# Reshaping an antibody interface against a Cro/CI family regulator

The binder covers a partly helical surface, mostly near the target's C-terminal end, where hydrophobic side chains lie beside a run of acidic ones. The target is a Cro/CI family transcriptional regulator from Lactobacillales, and the sequence may represent just one domain.

Target sequence: MNQWLKKKRESLGYTQESFAKEIGIAKTTYSSYEQGYRNPTVQTAKKMAKILQVPWTIFFDEEVLETYDF

The binder is an antibody Fv with a heavy chain (HC) and a light chain (LC), each numbered sequentially rather than by an antibody scheme.

Starting design: VH: EVQLVQSGAEVKKPGESLNISCKASGYNFTMYGIAWVRQLPGKGLEWMGIIVPFIDQKRYSPSFQGQVTISADKSISTAYLQWRSLKASDSAVYYCARRDFLRKARDLWGRGTLVTVSS VL: QSVLTQPPSVSGAPGQRVTISCAGSSSNIGGRNSVYWYQQLPGTAPKLLIYGNNKRASGVPDRFSGSKSGTSASLAITGLQAEDEADYYCQSRDKSLRYAAVFGTGTKVTVL

Modelled complex:
Amino acid sequence: MNQWLKKKRESLGYTQESFAKEIGIAKTTYSSYEQGYRNPTVQTAKKMAKILQVPWTIFFDEEVLETYDF
Amino acid sequence: EVQLVQSGAEVKKPGESLNISCKASGYNFTMYGIAWVRQLPGKGLEWMGIIVPFIDQKRYSPSFQGQVTISADKSISTAYLQWRSLKASDSAVYYCARRDFLRKARDLWGRGTLVTVSS
Amino acid sequence: QSVLTQPPSVSGAPGQRVTISCAGSSSNIGGRNSVYWYQQLPGTAPKLLIYGNNKRASGVPDRFSGSKSGTSASLAITGLQAEDEADYYCQSRDKSLRYAAVFGTGTKVTVL
């Protein structure tokens, strides 16, 4: 679970659906990022990071974020 | 000027609480992490943990989990390291270091806070 | 409880080359985890020298170089100068510690 991503999205007033629409991806794809099942592409991470006002590299930062094995 | 200014040296007794600070200036505090590093007398560097204010997240080294509290106040660009009850073994120099997210490096260091805990 | 082992000391005469090893494992240096190097002059805070295994931080002379091979890393100092007398630490992340940052044991460089 990427609680930081959910909190950031909510702080800007987006639903999962409206945020996914803003980025140009499916809601189910975005939901998988919040759940931690998938990492975004670098291109998608940069789009999200611009809106969220975070460094895009946070999406891939293993020191800060936990990773899950499937 | 880009810098981290740490609070001054502390002389404490066992059982006392302590809060030491690390104030950032000259850069956007919310776009970087702040790591804490302990150096015991005559010993090497030990990573204690990190706080990442822009996602309100923190992580502790397993060796320090439950031993200290790391926090930050974004409104004054300040990170904190806190003890509820100091031990003599907590006597050390404590550094804060800015952690960037491009290079993932500790590229800016405070001068350290000397904490002495003795009877 | 360091997972990155460095020699306690190395020494060299002015102008000589010294190297500092940083022995790790498959869970840290042997994986995809970058190696960083820090210099700590006597009585001062650490300073970043090397990031990303082999890239020098701003203002660091080119006589400092880093490398990584297998499960180990190395810092080389060529043209050794008196001001290089300091403690040097490698740093990486370790998968077995959920990618927590780990410092090496530290190496004192002495200029003879």

All structures and binding effects here are model predictions, so experiments might show something different. Each variant is built from and compared with the parent, the best design up to that point.

## 1. HC positions 52 and 57

Replacing V with Y at HC position 52 and Q with F at HC position 57, both in CDR-H2, is predicted to diminish binding. HC Y52 keeps the valine's contact with target V64 and adds a hydrogen bond to target E63. HC F57 leaves target W4, where the glutamine rests, for target Y68. Both new contacts look chemically reasonable, so they do not explain the decline. The starting design remains the parent.

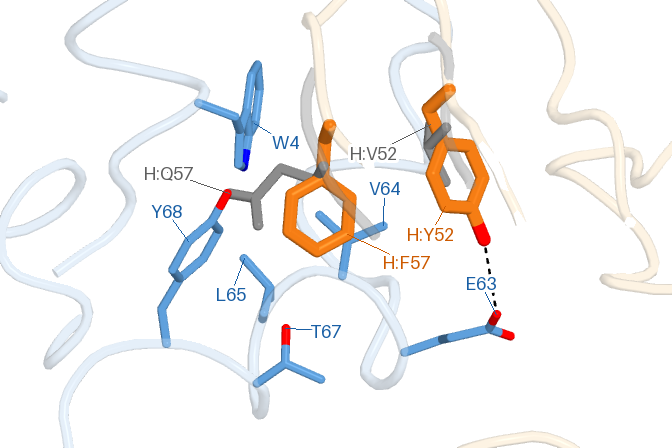
HC Q to F at position 57 and V to Y at position 52 near target W4, E63, V64 and Y68, with old side chains gray, new ones orange and target residues blue. These views use one predicted model apiece and draw its polar contacts as dashes; some don't hold up in repeat predictions, and the text doesn't count them.

## 2. HC positions 54 and 57

With F to Y at HC position 54 and Q to F at HC position 57, predicted binding diminishes. HC Y54 retains a backbone hydrogen bond to target K8 and stays against V54 and P55, but loses I58. HC F57 moves from target W4 to V64 and E66, while HC R99 settles closer to target E63. Reduced cover of the hydrophobic W4 and I58 may be the cost in this pose. Neither replacement is kept.

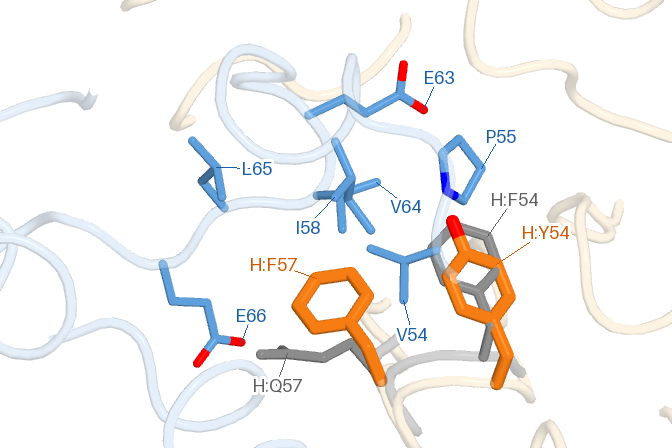
HC F to Y at position 54 and Q to F at position 57, with target V54, P55, I58, V64 and E66.

## 3. HC position 55 and LC position 101

Combining I to N at HC position 55 with A to F at LC position 101 is predicted to diminish binding sharply. In the parent, HC I55 lies against target W4 and I58, and LC A101 only grazes target E63. The variant cannot be placed reliably, so its contacts are unknown. A polar amide may suit the hydrophobic patch poorly, or the large ring may crowd CDR-L3. The parent stands.

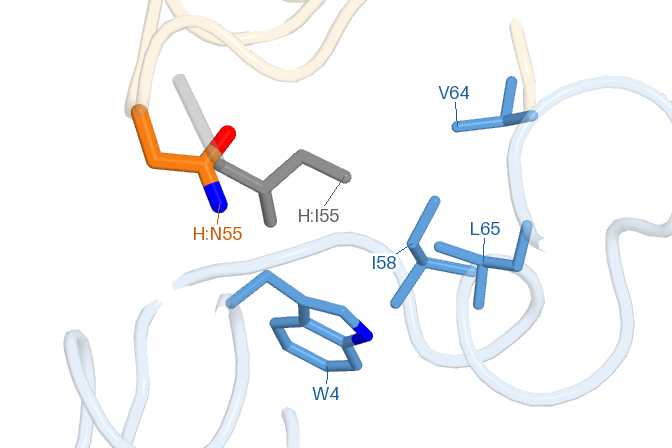
HC I to N at position 55, laid onto the parent's pose beside target W4 and I58.

## 4. HC position 106 and LC position 93

R to N at HC position 106, together with R to K at LC position 93, diminishes predicted binding. HC R106 forms a salt bridge with target E63, whereas the shorter, neutral asparagine makes no lasting contact. LC K93 stays against E63 and adds a salt bridge to it, and HC M31 reaches target Q53, but LC R98 loses its bridge to target E66. Removing positive charge beside an acidic surface is a plausible cause. The pair is dropped.

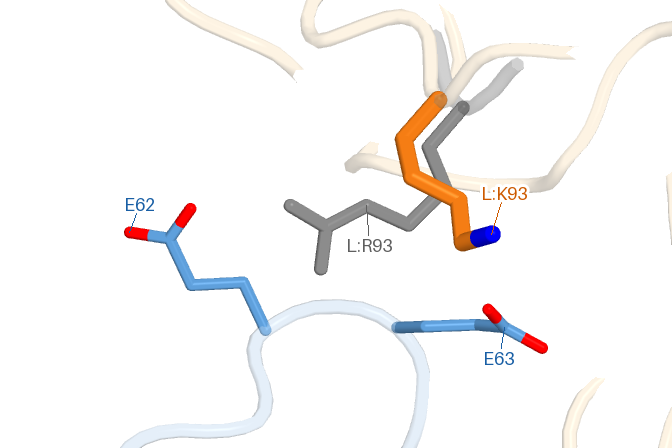
LC R to K at position 93, beside target E62 and E63.

## 5. HC positions 59 and 101

A large drop in binding is predicted for R to I at HC position 59 with F to Y at HC position 101. The parent's HC R59 hydrogen-bonds to the backbone of target E63 and touches V64. HC F101 nestles among target P55, I58, D61 and V64, with a backbone hydrogen bond to T57. No dependable pose emerges for the variant. Isoleucine cannot supply arginine's side-chain hydrogen bond, and the added hydroxyl may fit badly, but the effects cannot be separated. Both replacements are discarded.

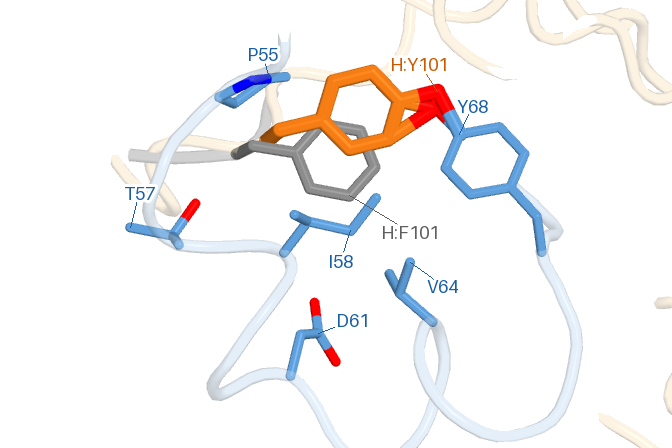
HC F to Y at position 101, with target P55, T57, I58, D61 and V64.

## 6. HC position 99 and LC position 101

The variant with R to N at HC position 99 and A to R at LC position 101 is predicted to diminish binding. HC R99 bridges target D61 and E63, while N99 offers only a hydrogen bond to E63. LC R101 turns a glancing contact with E63 into a salt bridge.

The pose shifts. HC K104 pairs with target D61 and HC M31 meets Q53, but HC I55 loses target I58, HC F101 loses P55, and HC R106 loses its bridge to E63. Relocating a positive charge apparently does not reproduce the original fit, and the parent is retained.

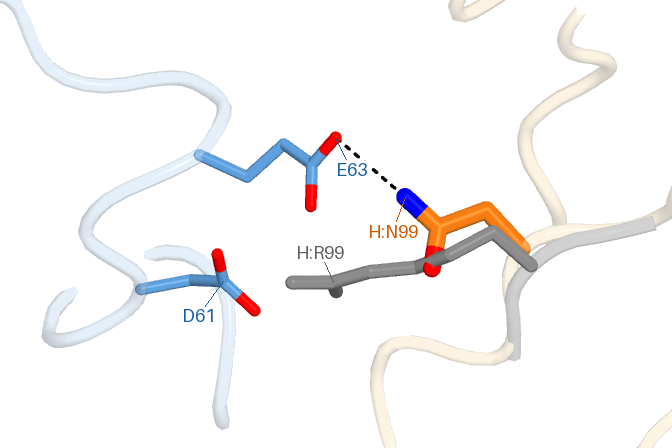
HC R to N at position 99, beside target D61 and E63.

## 7. HC positions 52 and 54 and LC position 97

V to Y at HC position 52, F to Y at HC position 54 and L to S at LC position 97 are together predicted to boost binding. HC Y52 keeps target V64, reaches T67 and hydrogen-bonds to E63. HC Y54 preserves the phenylalanine's contacts with target K8, V54, P55 and I58. Neither residue at LC position 97 engages the target steadily.

The binder settles differently, bringing HC R59 against target T67, HC R99 against E63 and HC L102 against W56, while HC F101 releases I58, D61 and V64. Each tyrosine appeared earlier in an unfavorable pairing with HC F57, so any benefit seems to depend on the surrounding residues and pose. All three replacements enter the new parent.

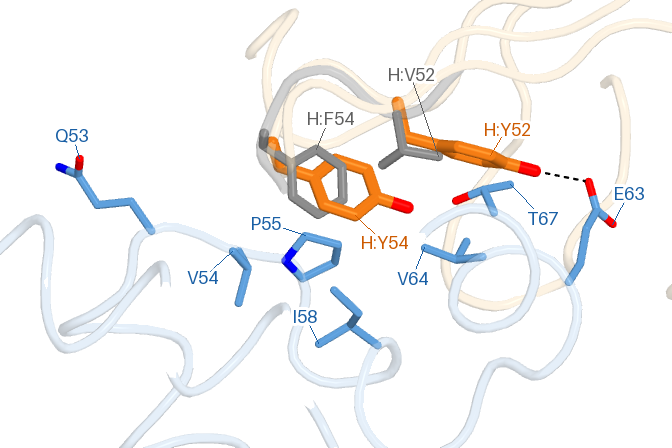
HC F to Y at position 54 and V to Y at position 52, with target V54, P55, I58, E63, V64 and T67.

## 8. LC positions 93 and 98

Replacing R with Y at both LC position 93 and LC position 98 greatly diminishes predicted binding. LC Y93 touches target E63 as the arginine does. LC R98 rests against target E66, but Y98 merely brushes E62, E63 and E66. Although neither arginine forms a salt bridge in this parent, their charge may still attract CDR-L3 to these glutamates. The arginines stay.

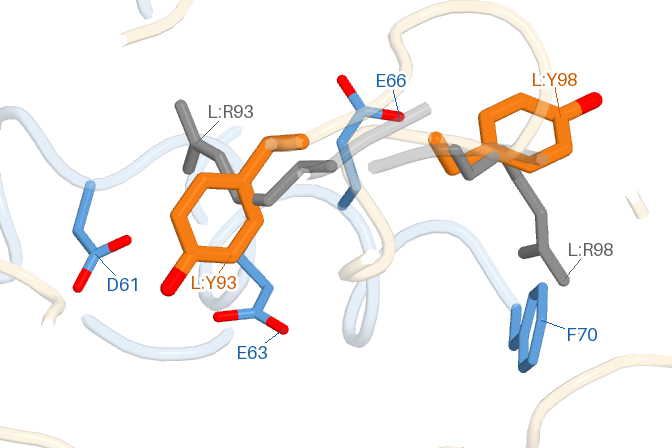
LC R to Y at positions 98 and 93, near target D61, E63, E66 and F70.

## 9. HC positions 34 and 57

Predicted binding gets a boost from I to V at HC position 34 with Q to F at HC position 57. Position 34, in CDR-H1, has no stable target contact before or after. HC Q57 now sits by target Y68, and F57 covers both T67 and Y68. HC I55 also gains Y68.

Phenylalanine at this position accompanied declines in variants 1 and 2. The shifted pose may give its ring a better surface to lie on, though the valine could contribute indirectly. Both replacements are carried forward.

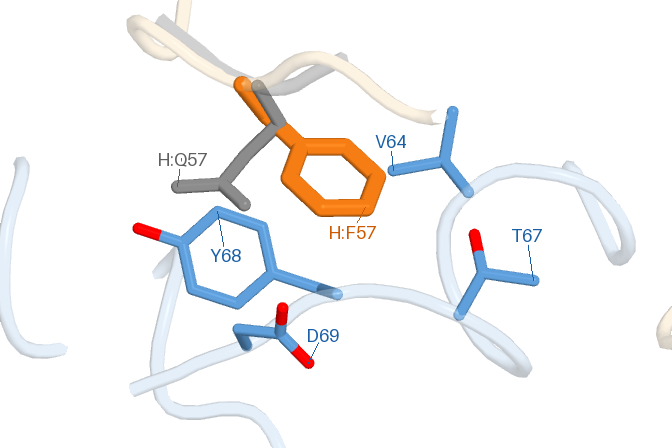
HC Q to F at position 57, with target V64, T67, Y68 and D69.

## 10. HC position 101 and LC position 53

F to G at HC position 101, paired with N to S at LC position 53, is predicted to boost binding. HC F101 touches target P55 and makes a backbone hydrogen bond to T57, whereas glycine only skims T57 and D61. Neighboring HC L102 gains target T57, and LC Y99 loses E63. LC position 53 has no persistent contact in either form.

The ring had already lost much of its contact surface in variant 7, so removing it may let CDR-H3 settle at little cost. The contacts alone do not establish this. The variant becomes the parent.

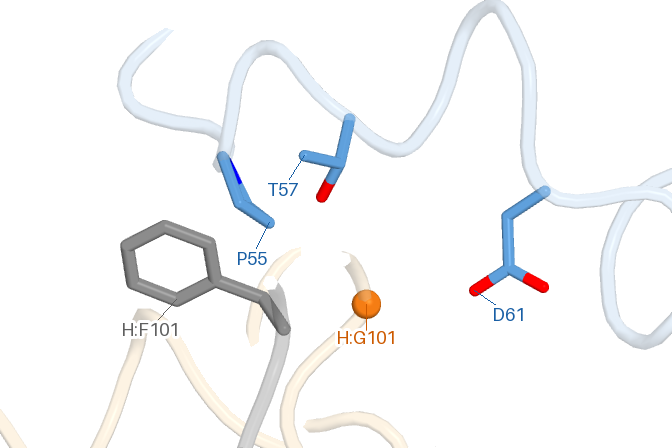
HC F to G at position 101, near target P55, T57 and D61.

## 11. HC position 52 and LC position 99

Binding is predicted to diminish steeply with Y to L at HC position 52 and Y to I at LC position 99. HC Y52 hydrogen-bonds to target E63 and contacts V64, while leucine hardly reaches V64. LC Y99 hydrogen-bonds to target E66 and lies along E66 and T67, all of which isoleucine gives up. HC I55 also loses target Y68, and HC R59 loses T67. Aliphatic side chains probably lack the reach and the hydroxyl that suit these sites. Both tyrosines are retained.

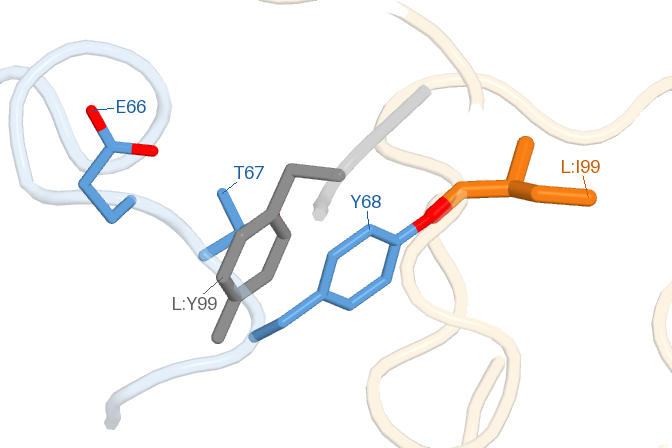
LC Y to I at position 99, beside target E66, T67 and Y68.

## 12. HC position 52 and LC position 98

Y to S at HC position 52 with R to W at LC position 98 is predicted to diminish binding severely. HC S52 holds neither target E63 nor V64, suggesting that a hydroxyl needs the ring's length to be useful here. LC W98 touches target F70, as the parent's arginine does, but carries no charge. HC R59 also loses its contact and salt bridge with target E63. Either replacement could contribute, and neither is adopted.

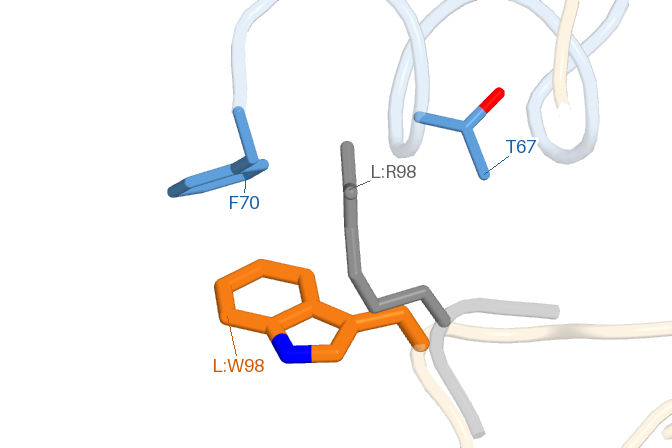
LC R to W at position 98, near target T67 and F70.

## 13. HC positions 57, 58 and 101

Three HC replacements, F to Q at position 57, K to T at position 58 and G to F at position 101, diminish predicted binding. HC Q57 keeps target Y68 but gives up T67, and position 58 stays out of steady contact. HC F101 regains target P55 and its backbone hydrogen bond to T57, while HC L102 loses T57.

HC Y52 gains target T67, HC I55 a backbone hydrogen bond to Y68, and HC R106 a bridge to E63, but HC R59 lets go of E63. The result is consistent with the parent's F57 and G101 being useful, without isolating either. The parent is unchanged.

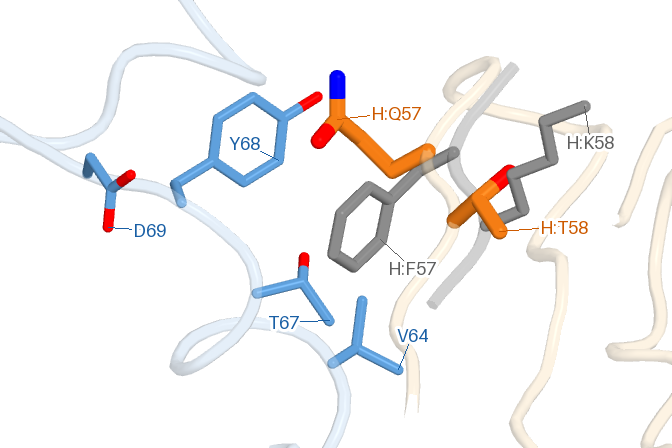
HC F to Q at position 57 and K to T at position 58, with target V64, T67, Y68 and D69.

## 14. HC position 57 and LC position 99

Changing F to Y at HC position 57 and Y to Q at LC position 99 is predicted to diminish binding. HC Y57 still covers target T67 and Y68 and adds hydrogen bonds to T67, including its backbone. LC Q99, however, loses the tyrosine's hold on target E66 and T67. LC R93 gains a bridge to target E66 and LC A100 touches E63, while HC R59 disengages from E63. The losses seem to outweigh the new polar contacts, so the pair is set aside.

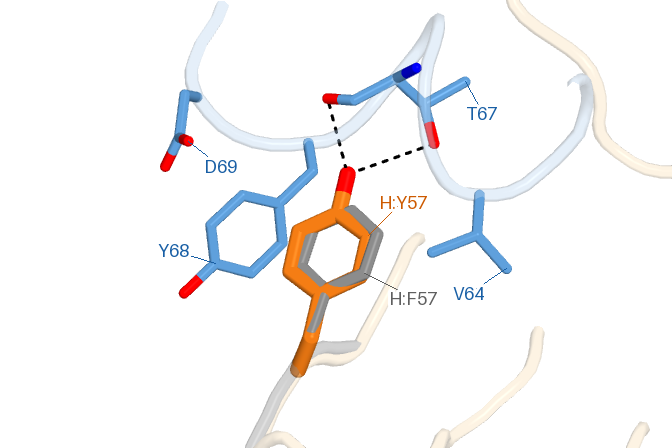
HC F to Y at position 57, with target V64, T67, Y68 and D69.

## 15. HC positions 57 and 102

For F to H at HC position 57 with L to M at HC position 102, the prediction is greatly diminished binding. In the parent, HC F57 covers target T67 and Y68, and HC L102 sits against W56 and T57. The variant's placement is too uncertain to read contacts from. A smaller, more polar ring and a more flexible chain might loosen these separate footholds. Neither is kept.

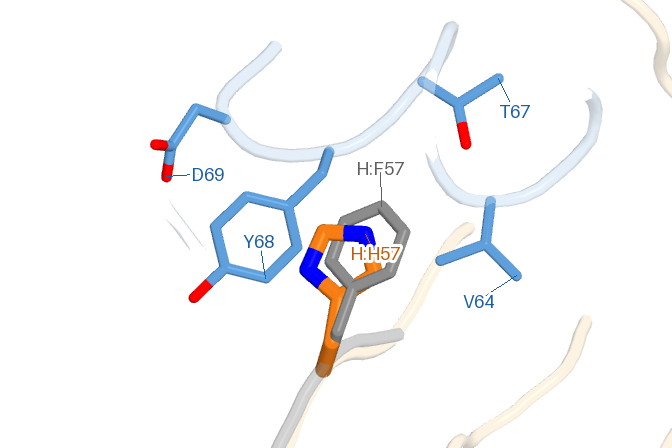
HC F to H at position 57, laid onto the parent's pose near target T67 and Y68.

## 16. HC positions 31 and 99

M to T at HC position 31 and R to Y at HC position 99 are jointly predicted to diminish binding. HC M31 spans target Q53, V54 and P55, while the shorter threonine just grazes P55. HC Y99 touches target D61 and E63 and hydrogen-bonds to D61, but cannot form arginine's salt bridges. HC R106 picks up a bridge to E63, apparently without making up for the losses. The parent stands.

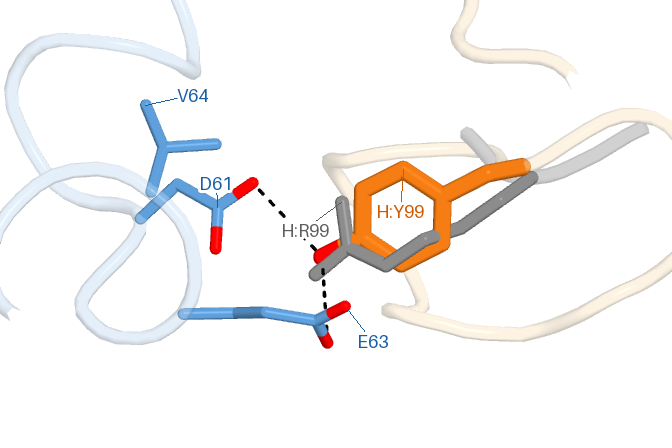
HC R to Y at position 99, beside target D61, E63 and V64.

## The resulting design

Variant 10 is the best overall, with a confidently modelled interface and a large predicted boost in binding over the start. It carries HC V34, Y52, Y54, F57 and G101, and LC S53 and S97.

Final sequence: VH: EVQLVQSGAEVKKPGESLNISCKASGYNFTMYGVAWVRQLPGKGLEWMGIIYPYIDFKRYSPSFQGQVTISADKSISTAYLQWRSLKASDSAVYYCARRDGLRKARDLWGRGTLVTVSS VL: QSVLTQPPSVSGAPGQRVTISCAGSSSNIGGRNSVYWYQQLPGTAPKLLIYGSNKRASGVPDRFSGSKSGTSASLAITGLQAEDEADYYCQSRDKSSRYAAVFGTGTKVTVL

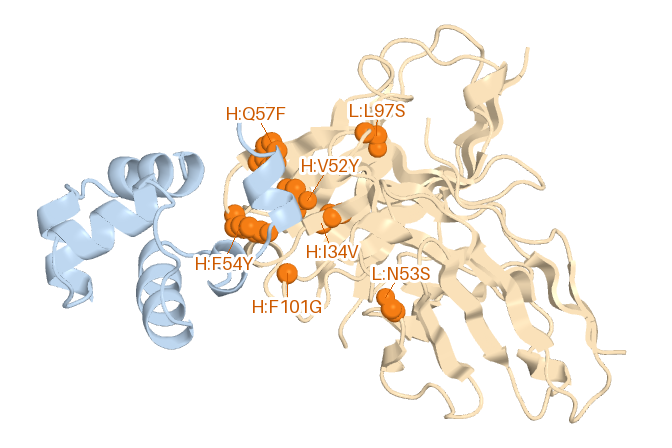
The whole final complex, with the target pale blue, the binder pale orange and side chains that differ from the start shown as orange spheres.

## What this target wants from a binder

The predictions favor hydrophobic or aromatic cover of the target's nonpolar patches. HC M31 spans target Q53 to P55, HC Y54 covers V54, P55 and I58, and HC I55 meets W4, I58 and Y68. HC F57 lies on target T67 and Y68, and HC L102 on W56 and T57, with glycine favored beside it at HC position 101 in the final pose.

The acidic stretch appears to want positive charge and long hydrogen-bond donors. HC R99 bridges target D61 and E63, HC R59 pairs with E63, and HC K104 and LC R93 pair with E62, while LC R98 rests on F70. Tyrosines at HC position 52 and LC position 99 combine surface contact with hydrogen bonds to target E63 and E66, respectively.

The predictions argue against neutralizing the interface arginines, shortening those two tyrosines, or putting small polar residues at the hydrophobic contacts. Because every variant combines replacements, these preferences are inferences, and they apply most safely to the pose in which they appear.